The target is the Activator of Hsp90 ATPase homologue 1/2-like C-terminal domain-containing protein.

Target sequence: MRSVRGATVGDGTADREIVITRVISAPQELVFKAFTEVRHLSRWWGPDGFTTTTRAFEFRVGGEWNFVMHGPDGTDYQEWISWTEIAPPERIALLHGESRGDPNAFESVLTFESDGAAATRIEMHTLFPTKELRDEAIEKYHAIEGGQQTLSNLAAYVAEIVRKEVEG

Starting nanobody, numbered sequentially along the chain: EVQLVESGGGLVQPGGSLTLSCAASGFTLSSYYNAWYRQAPGKKRELVAGINPNGGTKYMDSVKGRFTISRDNAKNSVYLQMNSLRAEDTAVYYCATFAGRPFFGSGVWGQGTLVTVSS

Computed backbone of the complex, before any changes:
Amino acid sequence: MRSVRGATVGDGTADREIVITRVISAPQELVFKAFTEVRHLSRWWGPDGFTTTTRAFEFRVGGEWNFVMHGPDGTDYQEWISWTEIAPPERIALLHGESRGDPNAFESVLTFESDGAAATRIEMHTLFPTKELRDEAIEKYHAIEGGQQTLSNLAAYVAEIVRKEVEG
Amino acid sequence: EVQLVESGGGLVQPGGSLTLSCAASGFTLSSYYNAWYRQAPGKKRELVAGINPNGGTKYMDSVKGRFTISRDNAKNSVYLQMNSLRAEDTAVYYCATFAGRPFFGSGVWGQGTLVTVSS
């Protein structure tokens, strides 16, 4: 049967999932650290053309990130993230919606796997409440492209940090 | 899949005109906010003009009256008519389309077309 304490992932859920993977040229701990503070998140979070303004941030299990995403057309999007698991340096799980209690909120699990001392394989595994919401995200909102751009921005940000440390 | 391809860039003298084109494939342009951006060497990418699904437009101040954004839904294309070109208009011009948020937001960007305004 299914777990009482959380979403059951992989239980016939393939049609509700988006999985995006990237190898990032930075150590696992640094890639993980980029999620742990708003000063990092505000530098890389989101696809090209979007920016964020944070209203509240606590990086702990049960903590939240309340923020606004500013779209290129000037539209503001209310965003809410709740951190549901934090296992440094290898795993973060979260619930993401517009507000607490959003019935359309989705789950993401990020895993950080060392790929040698100087590289990390990150996987972002997202599970939507329904197939229809996942399909809409892909087809109408181009979520695969958006997620790939976001991980590209993370890769660029952590590479900048590595370069400064090597040159310093 | 989803793609934007710009064309129409080139070398032009000050005071001249160019029309940039951006063709979309894999999605319907008119359902989204479409925009032209430009980036000159050493500068940040900046919004030049935008057009929303209902046809409303906006322009950066320095191009108002000289540039016109338009969309042809039958050709699934967006255009930038550039008149009275100046040296400061020299840049790589990018077409972009934005879907708003599902969770990270999304944008589709072209590879860019170079416009050089020089005598």

Every structure and binding outcome here comes from computation, not from experiment.

What happens if G107K puts a lysine into the binder's CDR3 loop?

Result: The mutant is expected to be a weaker binder than its parent, the starting design. The backbone of G107 hydrogen-bonds to target Q149, whereas the lysine mutant has no reliable binding pose. A long, charged side chain may be hard to fit where the backbone lies so near the target.

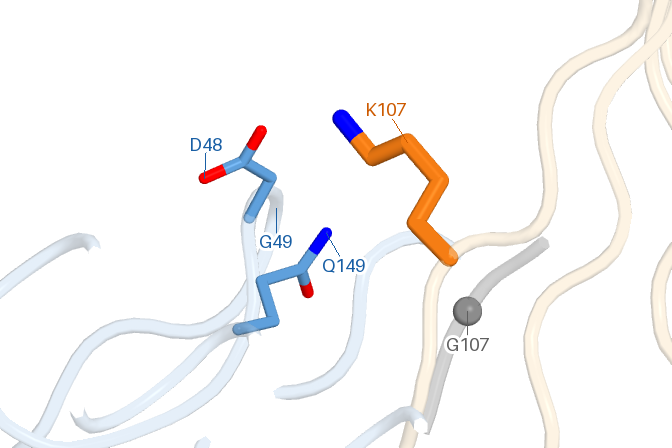
G107K beside target D48, G49 and Q149, with the old side chain in gray, the new one in orange and target residues in blue. The close-ups each come from a single predicted structure, whose polar contacts are dashed; only those that persist from model to model count as bonds in the text.

How does the binder fare with Y33R, in CDR1?

Result: The modelled interface deteriorates. Y33 rests against target P72 and D73. Arginine could in principle pair with that aspartate, but no dependable arrangement emerges, which suggests that the flat ring suits this loop better than a positive charge does.

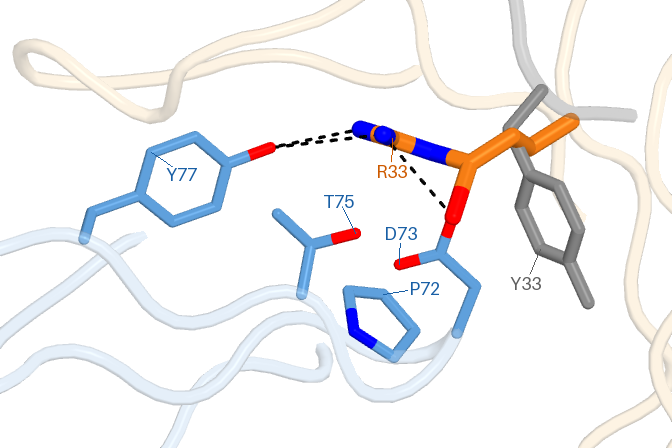
Y33R with target P72, D73, T75 and Y77.

What about shortening the neighbouring tyrosine with Y32S?

Result: Weaker binding is predicted. Y32 hydrogen-bonds to the backbone of target K140 and lies against H142. Serine keeps a hydroxyl but probably lacks the reach for those contacts, and the mutant's placement is uncertain.

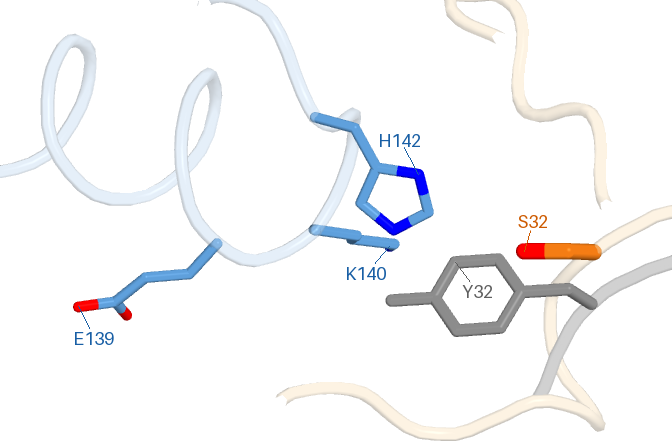
Y32S with target E139, K140 and H142.

Back in CDR3, what does S106R do?

Result: This mutant is also expected to bind more weakly. The small S106 sits against target H142, and with arginine the complex cannot be modelled with confidence. Crowding is one possible cause.

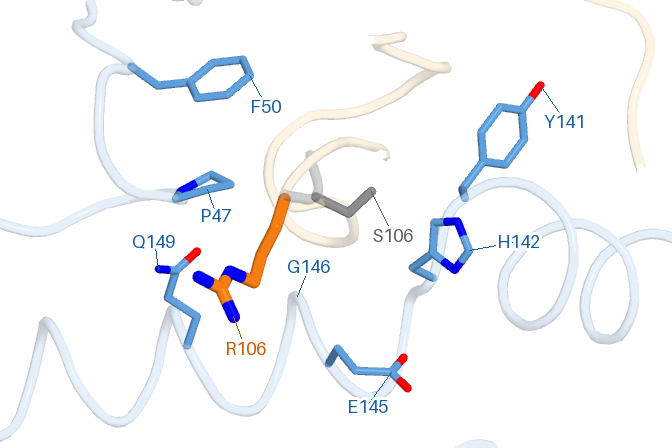
S106R among target Y141, H142, E145 and Q149.

What if G105P replaces a flexible CDR3 glycine with a rigid ring?

Result: The modelled interface is about as good as before, so the parent stays. G105 only grazes target P47, F50 and G146. Proline packs against P47, F50 and M69, while binder F103 gains contact with target L133 and A137. These added contacts do not explain the lack of improvement, though proline's backbone constraint might offset them.

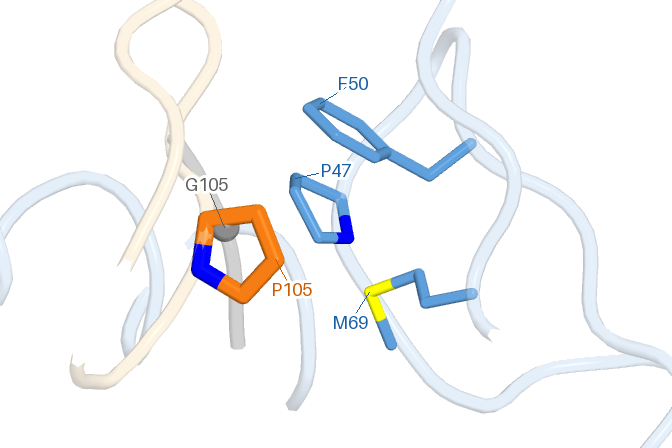
G105P with target P47, F50 and M69.

How does CDR3 respond when F104E trades an aromatic ring for an acid?

Result: The modelled interface deteriorates. F104 touches target M124, while the glutamate mutant finds no convincing fit. The likely reason is that a carboxylate pays heavily for leaving water to enter nonpolar surroundings.

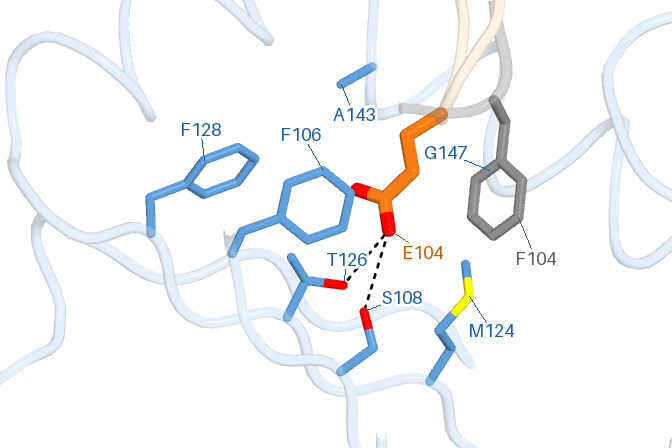
F104E with target F106, M124, T126 and F128.

What does the same exchange do in CDR1, as F27E?

Result: The mutant is expected to be a weaker binder. F27 has no steady contact with the target in this parent, yet the pose becomes uncertain without it. Contacts offer no explanation; perhaps the ring supports the shape of CDR1.

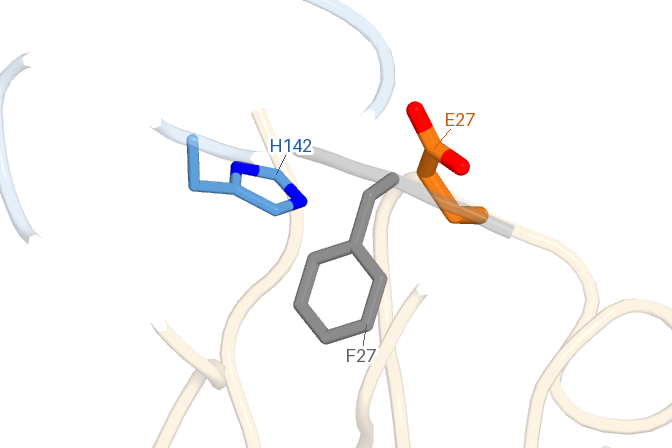
F27E near target H142.

What follows from placing a charge at binder position 105, with G105D?

Result: Predicted binding weakens. Glycine's light contact with target P47, F50 and G146 gives way to a poorly defined complex. Since proline is tolerated here, the trouble is probably aspartate's charge against a hydrophobic patch, more than the presence of a side chain.

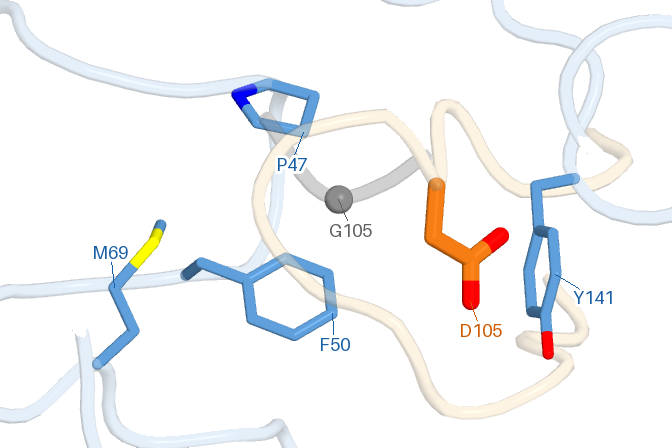
G105D with target P47, F50, M69 and Y141.

And what if G107S gives the binder a small polar side chain at 107?

Result: The modelled interface improves, and this mutant becomes the parent. Glycine offered only a backbone hydrogen bond to target Q149; serine bonds both to Q149 and to the backbone of target D48. Binder F98 also picks up target G49. Serine seems short enough to use nearby polar partners where lysine could not.

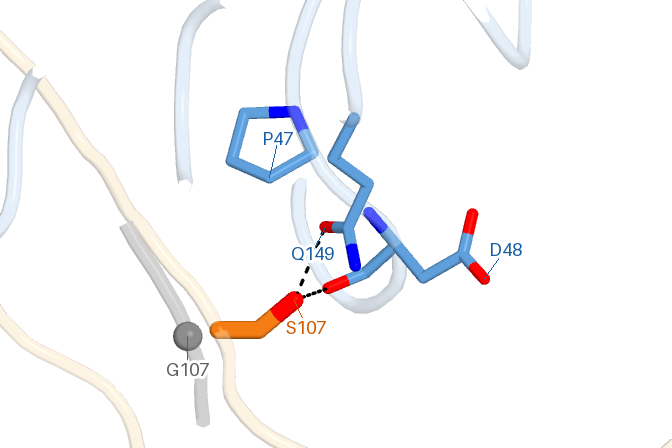
G107S with target P47, D48 and Q149.

With S107 in place, what is the effect of S106E?

Result: The mutant is expected to be a weaker binder. In this parent, S106 hydrogen-bonds to the backbone of target Y141 and leans on H142. Glutamate makes a backbone-to-backbone bond with Y141 and a hydrogen bond to H142, but it also lies against target E145, a like charge.

Elsewhere, binder G100 and P102 gain contacts with target Y77, and binder F103 with target T150. Meanwhile binder V2, Y32 and F98 lose their packing against target E145, H142 and G49, respectively. Repulsion and lost packing plausibly outweigh the new hydrogen bonds.

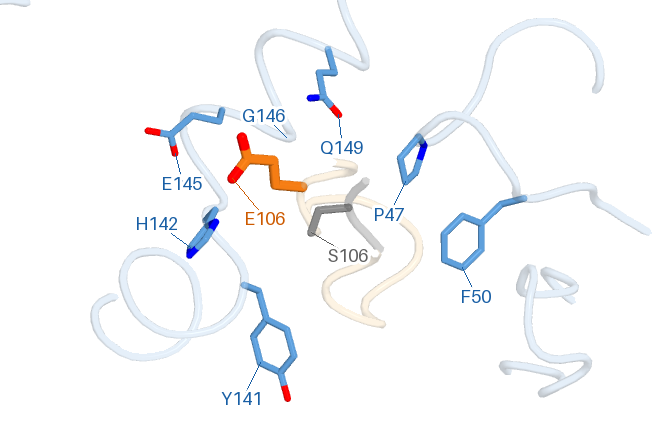
S106E among target Y141, H142, E145 and Q149.

What happens when Y32G removes that CDR1 side chain altogether?

Result: The modelled interface deteriorates. Here Y32 packs against target K140 and H142, hydrogen-bonding to the K140 backbone and to H142. Glycine has no side chain to do this work, and no trustworthy pose is found.

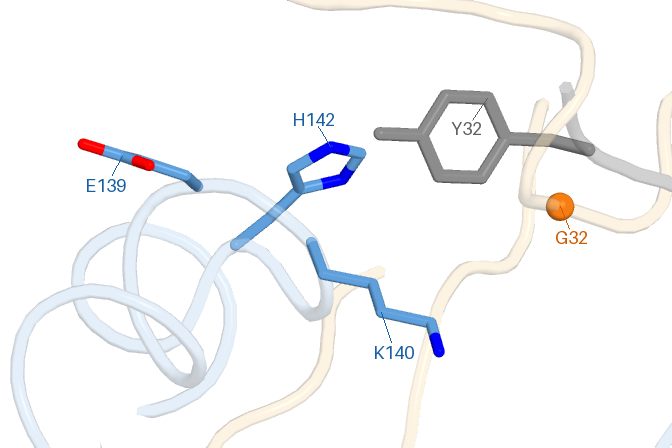
Y32G with target E139, K140 and H142.

How does a larger aromatic residue, Y32W, compare?

Result: Much weaker binding is predicted. The parent's packing and hydrogen bonds at target K140 and H142 give way to an unsettled pose. Tryptophan is bulkier and lacks the hydroxyl, so being aromatic appears not to be enough.

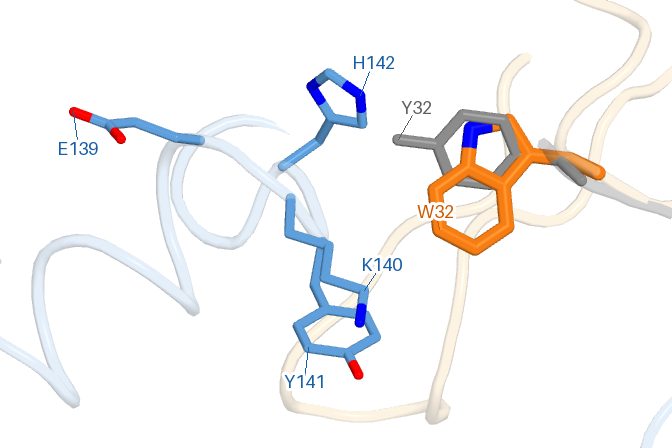
Y32W with target E139, K140, Y141 and H142.

What about Y32E, which puts an acid near the target's lysine?

Result: The modelled interface deteriorates sharply. One might imagine a salt bridge to target K140, but the binder cannot be placed reliably. Tyrosine's bond is to that lysine's backbone, so an opposite charge need not replace it. Glutamate also gives up the ring and may be repelled by target E139.

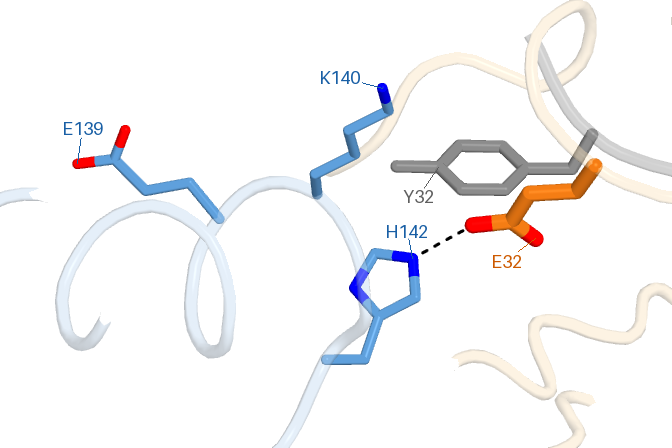
Y32E with target E139, K140 and H142.

What does a branched, nonpolar side chain do in CDR3, as G105L?

Result: The mutant is expected to be a much stronger binder, and it becomes the parent. Where glycine only brushed target P47 and G146, leucine nestles against P47, F50, M69 and Y77. Binder S107 also adds a backbone hydrogen bond to target Q149. Leucine appears to fill a hydrophobic hollow, without aspartate's charge or proline's constraint on the backbone.

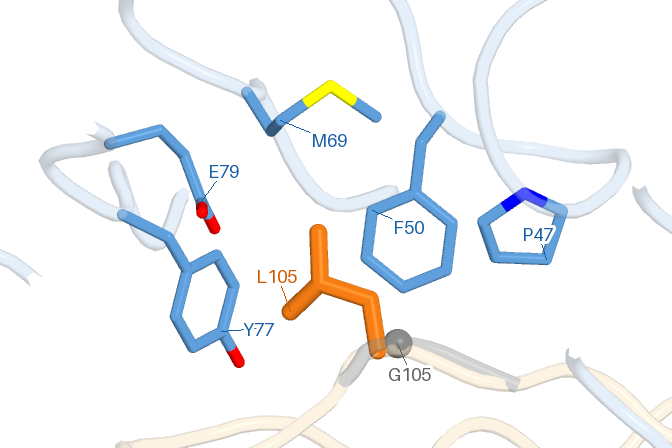
G105L with target P47, F50, M69, Y77 and E79.

Next to that leucine, how does F104I fare?

Result: The modelled interface improves, and the mutation is carried forward. In this parent, F104 contacts target F106, F128, A137 and Y141. Isoleucine keeps only A137 and Y141, while binder F103 gains target A105. The shorter contact list does not itself account for the gain. A smaller side chain that is still hydrophobic, unlike glutamate, may let the loop settle better.

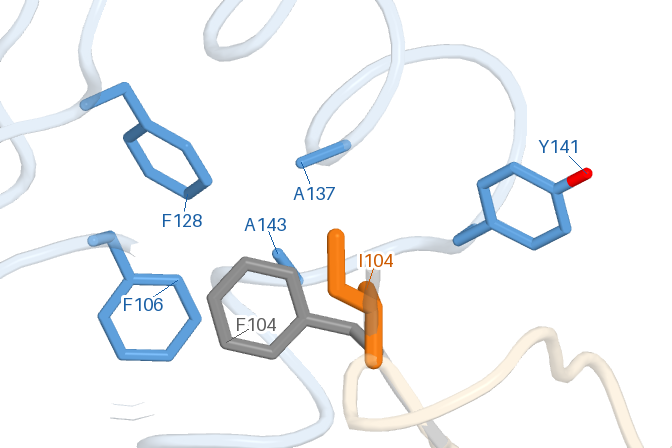
F104I with target F106, F128, A137 and Y141.

With CDR3 remodelled, what does Y32S do now?

Result: The mutant is expected to bind more weakly, so tyrosine stays. Serine loses the hydrogen bond to the target's K140 backbone and the packing against H142, and makes no lasting contact of its own. Binder A99 also loses touch with target Y141, suggesting that Y32 helps seat CDR3.

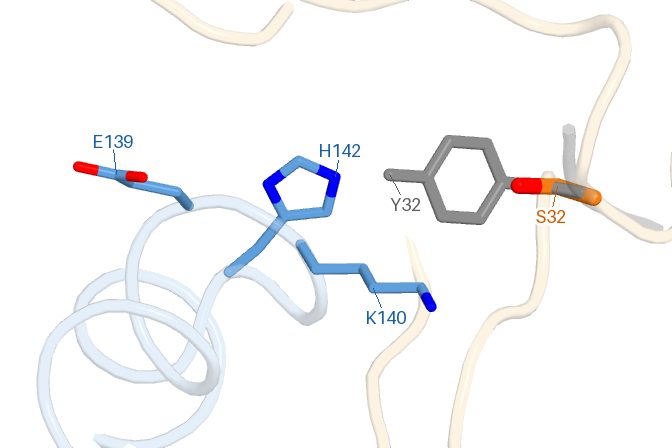
Y32S with target E139, K140 and H142.

The best design overall carries F104I, G105L and G107S. It is expected to be a much stronger binder than the start, and its interface is modelled with confidence.

Final sequence: EVQLVESGGGLVQPGGSLTLSCAASGFTLSSYYNAWYRQAPGKKRELVAGINPNGGTKYMDSVKGRFTISRDNAKNSVYLQMNSLRAEDTAVYYCATFAGRPFILSSVWGQGTLVTVSS

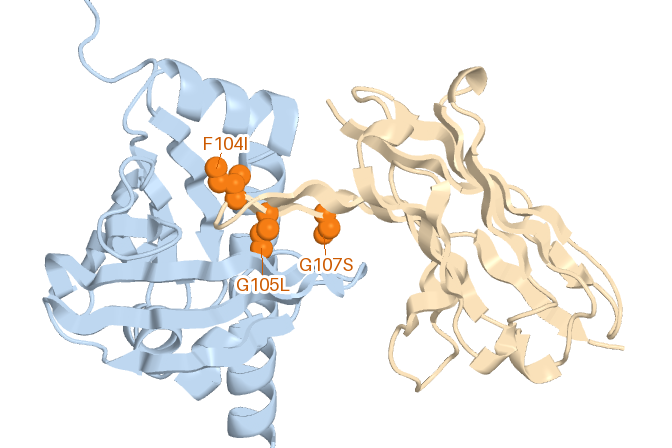
The whole final complex, with the target in pale blue, the binder in pale orange and side chains that differ from the start as orange spheres.

So what does this target want from a binder? The predictions favor a CDR3 with a hydrophobic stretch followed by small polar residues. Leucine at binder position 105 brings the largest gain, covering target P47, F50, M69 and Y77. Isoleucine at 104 meets target A137 and Y141, and binder F103 lies along target H96 to E98 and N104 to F106. Serines suit 106 and 107, the first bonding to the target's Y141 backbone and the second to its D48 backbone and Q149.

Around this core, the models favor keeping the binder's aromatic residues. Y32, at target K140 and H142, outperforms every replacement tried. Y33 covers target P72 and D73, and F27 touches target H142 in the final complex. Binder F98 against target G49, F50 and P72, binder W109 against target D48, and a salt bridge from binder R101 to target E136 also feature, though no mutant tests them.

The predictions disfavor acids at binder positions 27, 32, 104 and 105, or at 106 beside target E145, as well as long basic side chains at 33, 106 and 107. Every charge introduced here weakens predicted binding, while the gains come from well-sized nonpolar side chains and a small hydrogen-bonding one.